Point mutations in a nanobody designed against a RidA family protein

The target was a RidA/YER057c/UK114 family protein from Pseudomonadota.

Target sequence: MTGTLRKIGGSARFSAIAVHNGQVHLAGQVSQLKDGDIEAQSRDVFAKVDALLTEAGSSREDLISVQIWLADMADYAGMNAVWDEWVSGVTPPTRVCVEARMAQPHYRVEVLAIAAAR

Starting nanobody sequence: QVQLVESGGGLVQPGGSLRLSCAASRSLSDFYYMGWYRQAPGKERESVASHIGGRFTAYADSVKGRFTISRDNAKNTVYLQMNSLKPEDTAVYYCTTLDLLSQEESWGQGTQVTVSS

Modelled complex:
Amino acid sequence: MTGTLRKIGGSARFSAIAVHNGQVHLAGQVSQLKDGDIEAQSRDVFAKVDALLTEAGSSREDLISVQIWLADMADYAGMNAVWDEWVSGVTPPTRVCVEARMAQPHYRVEVLAIAAAR
Amino acid sequence: QVQLVESGGGLVQPGGSLRLSCAASRSLSDFYYMGWYRQAPGKERESVASHIGGRFTAYADSVKGRFTISRDNAKNTVYLQMNSLKPEDTAVYYCTTLDLLSQEESWGQGTQVTVSS
Repeated sequence: MTGTLRKIGGSARFSAIAVHNGQVHLAGQVSQLKDGDIEAQSRDVFAKVDALLTEAGSSREDLISVQIWLADMADYAGMNAVWDEWVSGVTPPTRVCVEARMAQPHYRVEVLAIAAAR
Repeated sequence: QVQLVESGGGLVQPGGSLRLSCAASRSLSDFYYMGWYRQAPGKERESVASHIGGRFTAYADSVKGRFTISRDNAKNTVYLQMNSLKPEDTAVYYCTTLDLLSQEESWGQGTQVTVSS
């Protein structure tokens, strides 16, 4: 009955996935497209979230909360164009989107997702 | 760590074609991302073509319509077909992968492509 904490993947610095008490927590995701525009990076990041959710036995429909950081709020409309497409087939999660300076200058977007475990 | 070995680079005249290969030391199904970057002298490394999540392909605007990424899962090999090559395509081309779960990025040693008369 007590939820077992499972931590899966990642590196010495962080886990990629943590599962506890029916919740899936993903590490923050950034794009592998170092020179991509905001739409390309957003598609990449959301696809990474999908892949990690699937690995954890969850799905886009099971998202509870999503936090989005943008390097520049001028990219808000471009990110939202991709977001709107990405959630169009589900009931969307709670969301926040704010501006932040990120760990590398080429990151335009970073996404942190929490979902229900199945 | 996966080993990635690129081949197929060389010297080619403008308008010519080359096919790059990237042989991986394990199954391509292990990777979320497989792609090609390039770096010209004095320039930053830039994405050229990629497979993402096994479902999407992406190309840099400068190569769309000229370059095609593909793969052969049986041979654990990713290809970059480069047509209508221009002097601006001169660069070292690197194969790169991301293992989804370890989040480990891997790079090959690079293969030189030179487009010159």

All structures and binding outcomes described here were predicted by computation, and none was measured.

The first trial made R55G in CDR2. The variant was predicted to bind less avidly than its parent, the best design up to that point. Binder R55 had no stable contact with the target, yet the glycine variant could not be placed reliably. The contacts did not explain the loss, although glycine may have made the loop more flexible.

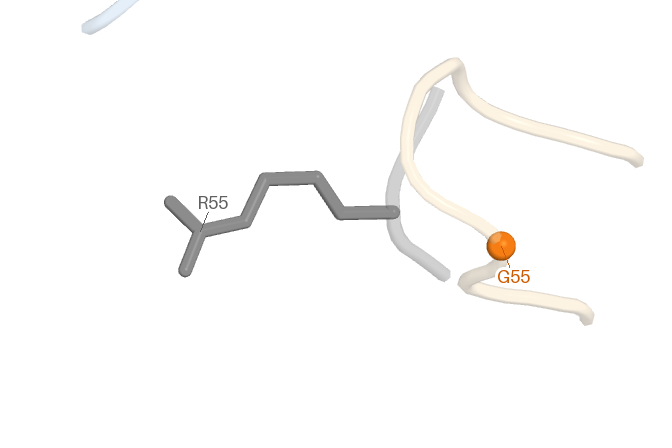
R55G laid onto the parent's pose, with the old side chain gray, the new one orange and no target residue (blue in other close-ups) near enough to be drawn. Dashes in these pictures mark polar contacts in a single prediction; the description keeps to bonds found in a majority of the models.

Predicted binding after S50W, also in CDR2, was on par with that of the parent. The serine had only grazed target L33, whereas the tryptophan lay against target K48 and the nanobody adopted a different pose. The large ring apparently brought another arrangement with no net benefit, and the serine was retained.

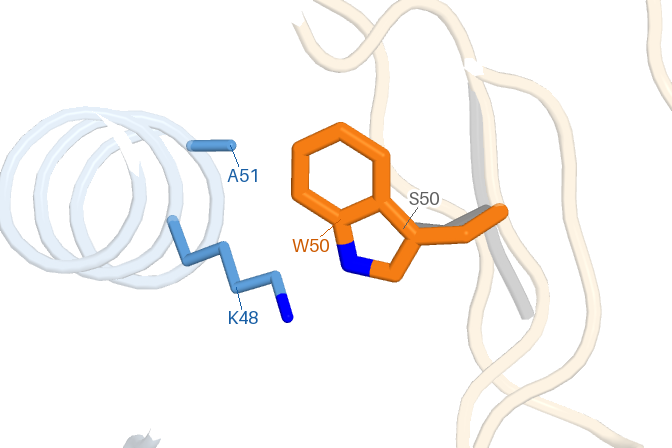
S50W with target K48 and A51, the parent laid onto the new pose.

In CDR3, L100M decreased the computed affinity for the target. Binder L100 had rested on A51 and L52, a nonpolar patch on a target helix, and methionine gave no well-defined complex. Because both side chains are hydrophobic, the result suggested that the branched shape of leucine mattered.

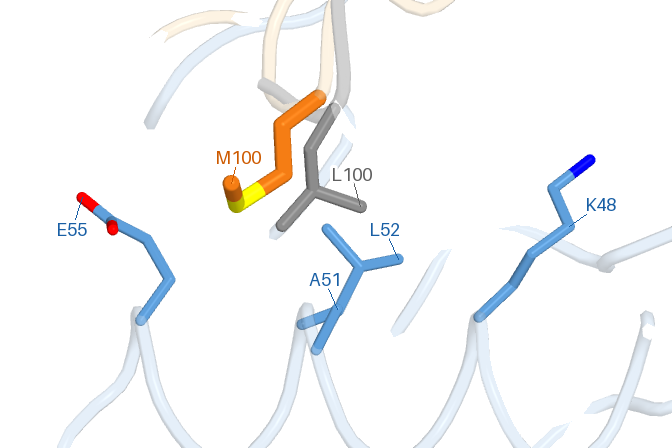
L100M with target K48, A51, L52 and E55.

The Q103V variant, also in CDR3, was expected to bind less avidly than the parent. The glutamine had packed against target F14 and A16 and formed a hydrogen bond with target Q29. Valine is shorter and has no polar side-chain group, which may explain why the variant's position on the target became uncertain.

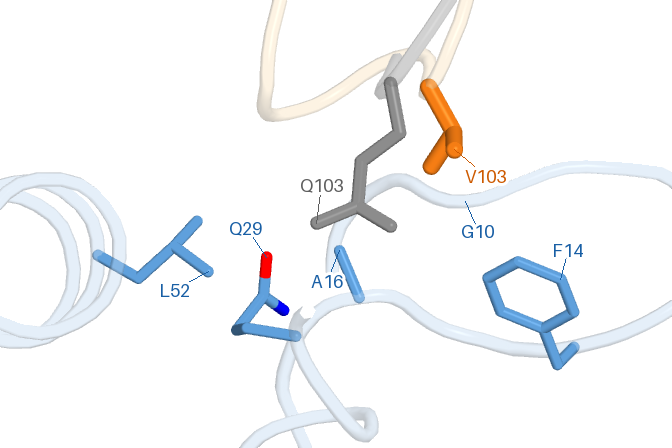
Q103V with target G10, F14, A16, Q29 and L52.

Modelled binding after Y32D in CDR1 was worse than that of the parent. The tyrosine had lain against target A47 and K48, with hydrogen bonds to the D44 side chain and the backbone of D44 and K48. No reliable pose was found with aspartate, which removed the ring and probably brought a negative charge close to acidic target D44.

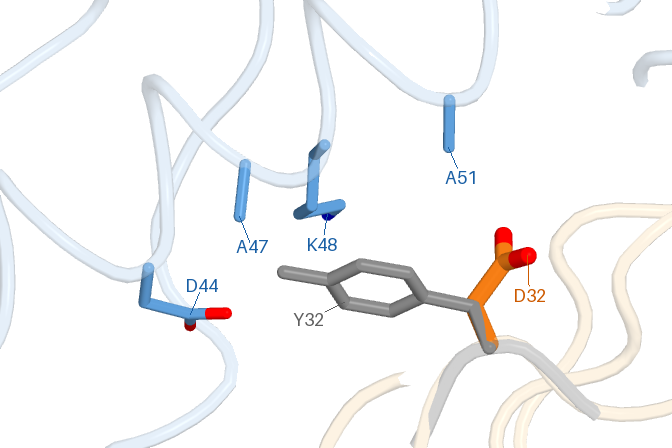
Y32D laid onto the parent's pose, with target D44, A47, K48 and A51.

The CDR3 mutation L101R lowered the predicted affinity. The leucine had contacted target I8 and E55 while its backbone formed a hydrogen bond with that of target G10. Arginine could in principle pair with E55, but the variant had no settled binding mode, suggesting that a long, charged side chain was a poor substitute for compact nonpolar packing.

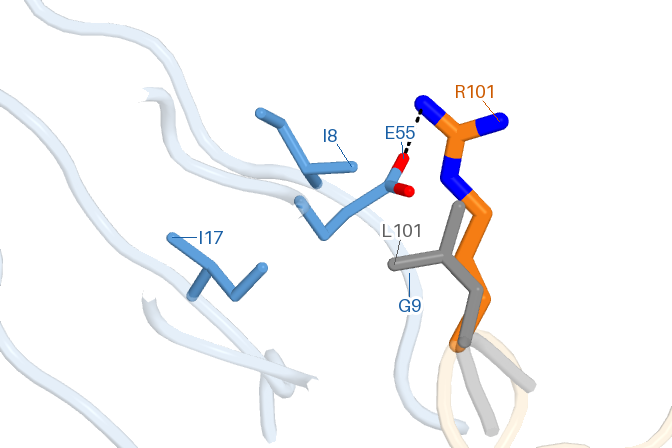
L101R with target I8, G9, I17 and E55.

The L100V variant was predicted to bind less tightly than the parent. The packing of leucine against target A51 and L52 gave way to an ill-defined complex. Valine is also branched and nonpolar, but it is one carbon shorter and may have been unable to reach the helix.

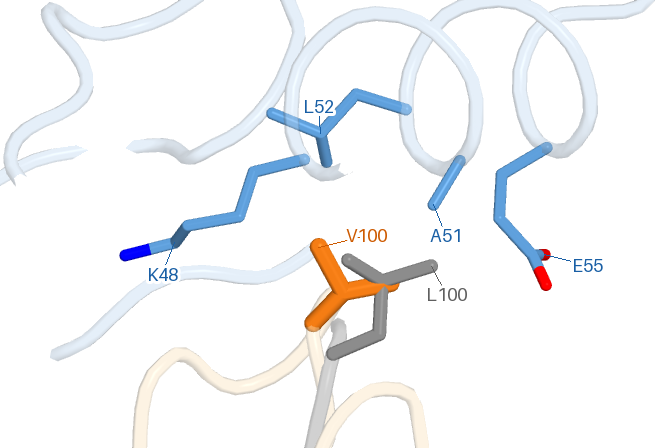
L100V with target K48, A51, L52 and E55.

Computed binding after I52D in CDR2 was weaker than that of the parent, which was still the starting design. Binder I52 had made a hydrophobic contact with target L33, and the aspartate variant could not be positioned with confidence. A carboxylate beside a leucine would probably lose water without gaining a polar partner.

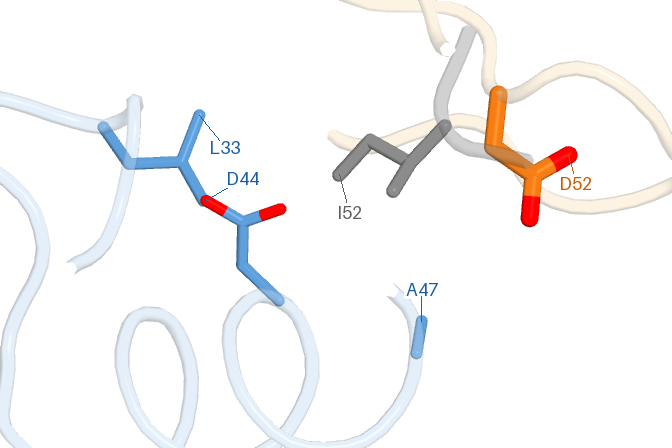
I52D laid onto the parent's pose, with target L33, D44 and A47.

In CDR1, Y33S increased the predicted affinity. The tyrosine had packed against target Q32, whereas the serine formed a hydrogen bond with it, and binder F56 gained a contact with target R43. The smaller side chain may have let the neighbouring CDR2 settle against the target helix. Y33S was carried forward into the new parent.

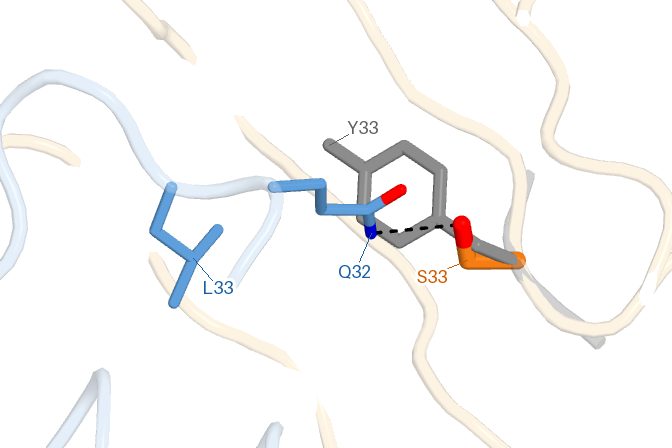
Y33S with target Q32 and L33.

On this background, the L100F variant was expected to bind far less avidly than the parent. Leucine had sat against target A51 and L52, and phenylalanine yielded no dependable pose. A rigid, flat ring appeared to match this stretch of helix poorly despite being hydrophobic.

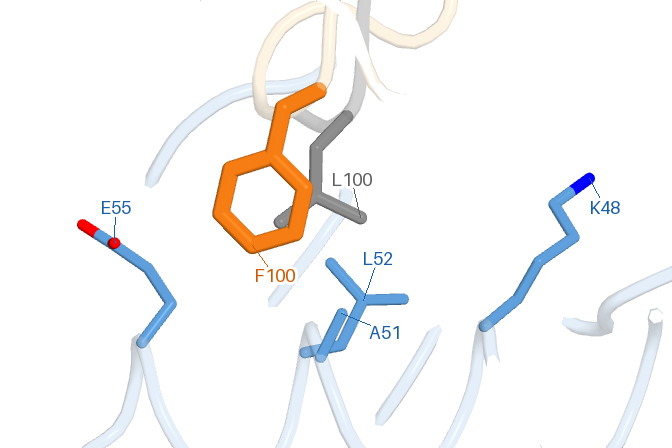
L100F with target K48, A51, L52 and E55.

Predicted binding after L101Y was far worse than that of the parent. Leucine had provided packing against target I8 and E55 and a backbone hydrogen bond to target G10, while the placement of the tyrosine variant was uncertain. The bulkier ring may have prevented the close approach that backbone pairing requires.

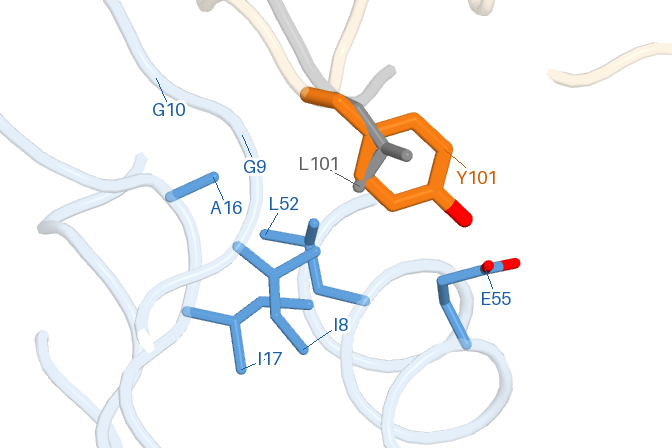
L101Y with target I8, G9, G10, A16, I17, L52 and E55.

At the same position, L101H sharply decreased the modelled affinity. No credible pose replaced the leucine's contacts with target I8, G10 and E55. Arginine, tyrosine and histidine all introduce polar groups and depart from the shape of leucine, so together they pointed to a preference for a compact aliphatic side chain.

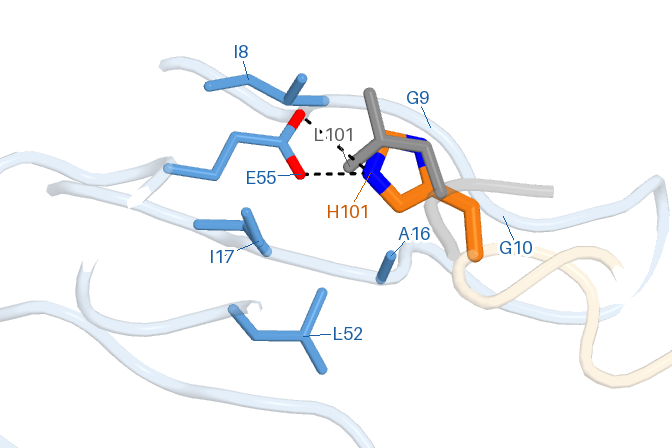
L101H with target I8, G9, G10, A16, I17, L52 and E55.

L100M was then made in the presence of Y33S, and the variant was predicted to bind far less avidly than the parent. Replacing the leucine that lay on target A51 and L52 again left the complex poorly defined. The CDR1 mutation had evidently not made this site more tolerant of a flexible, unbranched side chain.

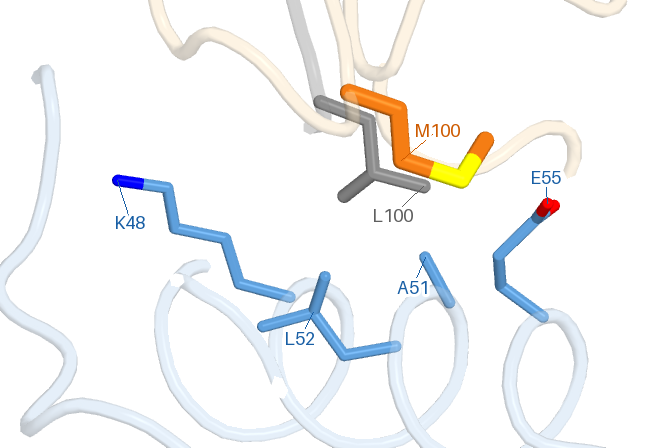
L100M with target K48, A51, L52 and E55.

Computed binding after L98F in CDR3 was better than that of the parent. The leucine had made only glancing contact with target Q32 and K48, and the phenylalanine packed against both, probably filling a gap. Binder S47, I52 and L100 gained contacts with target K34, Q32 and K48, respectively. In exchange, binder Y32 and F56 lost their packing against target A47 and R43, and binder S33 lost its hydrogen bond to target Q32. The parent became Y33S+L98F.

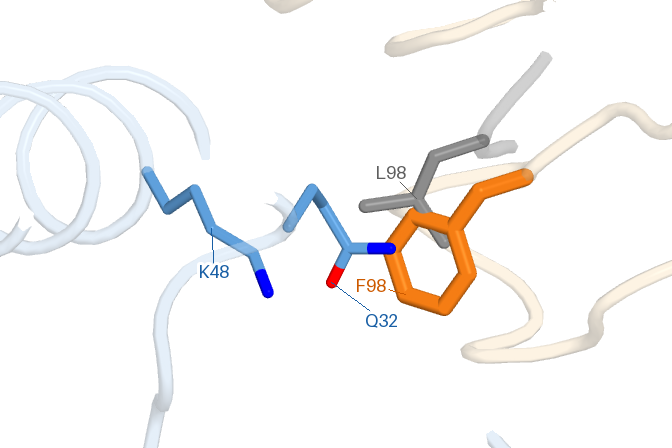
L98F with target Q32 and K48.

Within this parent, L100F greatly decreased the predicted affinity. Leucine had contacted target K48 and L52, whereas phenylalanine contacted A51 and L52, and binder F56 lost its contact with target D44. The ring could be accommodated this time, but apparently at the cost of the K48 contact and of the fit of CDR2 farther along the helix.

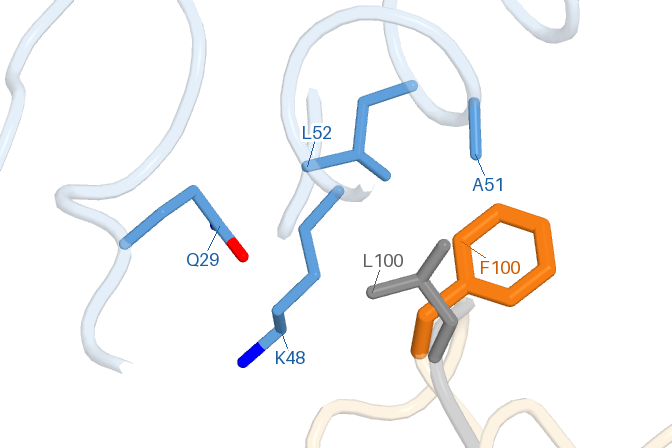
L100F with target Q29, K48, A51 and L52.

The I52A variant in CDR2 was expected to bind far more avidly than the parent. Isoleucine had touched target Q32 and L33, and alanine kept only the L33 contact. However, binder S47 gained a hydrogen bond to target D35, and binder F56 gained packing against target R43 and A47. Trimming the side chain probably let these neighbours move closer without the charge that aspartate had introduced. The parent became Y33S+I52A+L98F.

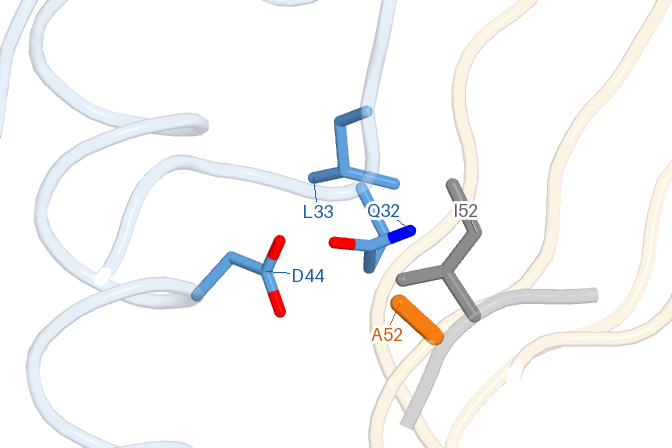
I52A with target Q32, L33 and D44.

When L100F was made on this background, modelled binding was far worse than that of the parent. Leucine had spanned target K48, A51 and L52, while phenylalanine kept only A51 and L52. The repeated loss of the K48 contact supported the inference that shape mattered more than hydrophobic bulk at this site, and the leucine was retained.

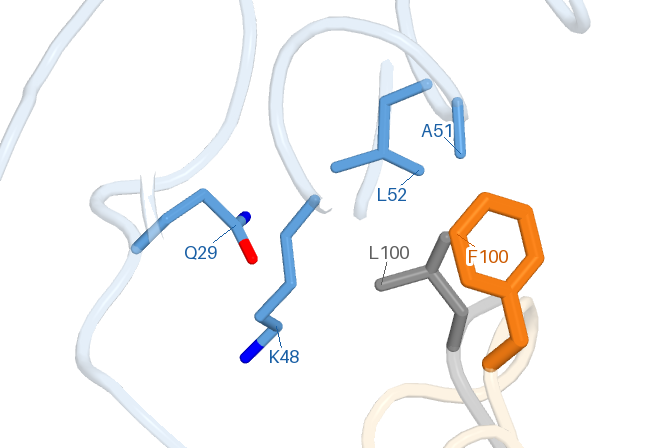
L100F with target Q29, K48, A51 and L52.

The best design overall was Y33S+I52A+L98F. It was predicted to bind far better than the starting nanobody, and its interface was modelled with confidence.

Final sequence: QVQLVESGGGLVQPGGSLRLSCAASRSLSDFYSMGWYRQAPGKERESVASHAGGRFTAYADSVKGRFTISRDNAKNTVYLQMNSLKPEDTAVYYCTTFDLLSQEESWGQGTQVTVSS

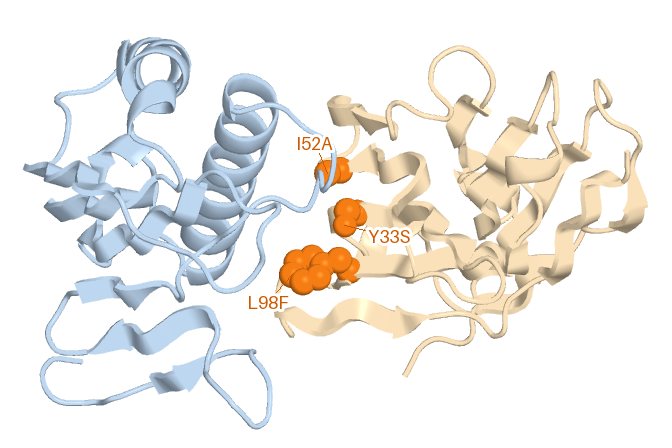
The whole final complex, with the target pale blue, the binder pale orange and the side chains changed by Y33S+I52A+L98F shown as orange spheres.

Taken together, the predictions favored a binder that covered the target helix from R43 to E55 and the loop from Q32 to D35. Along the helix, they favored tyrosine at binder position 32 for packing and hydrogen bonding to target D44, phenylalanine at 98 to bridge target Q32 and K48, and leucine at 100 against target K48, A51 and L52. Nearby, they favored leucine at 101, with its backbone paired to target G10, and glutamine at 103 to reach target F14, A16 and Q29.

Opposite target Q32 and L33, the predictions favored small, uncharged side chains, namely serine at binder position 33 and alanine at 52. Binder F56 on the helix and framework residues Y37 and S47 at target K34 and D35 also contributed contacts, although they were not mutated. The substitutions to avoid, according to the predictions, were methionine, valine or phenylalanine at binder position 100, arginine or a polar ring at 101, valine at 103, aspartate at 32 or 52, and glycine at 55.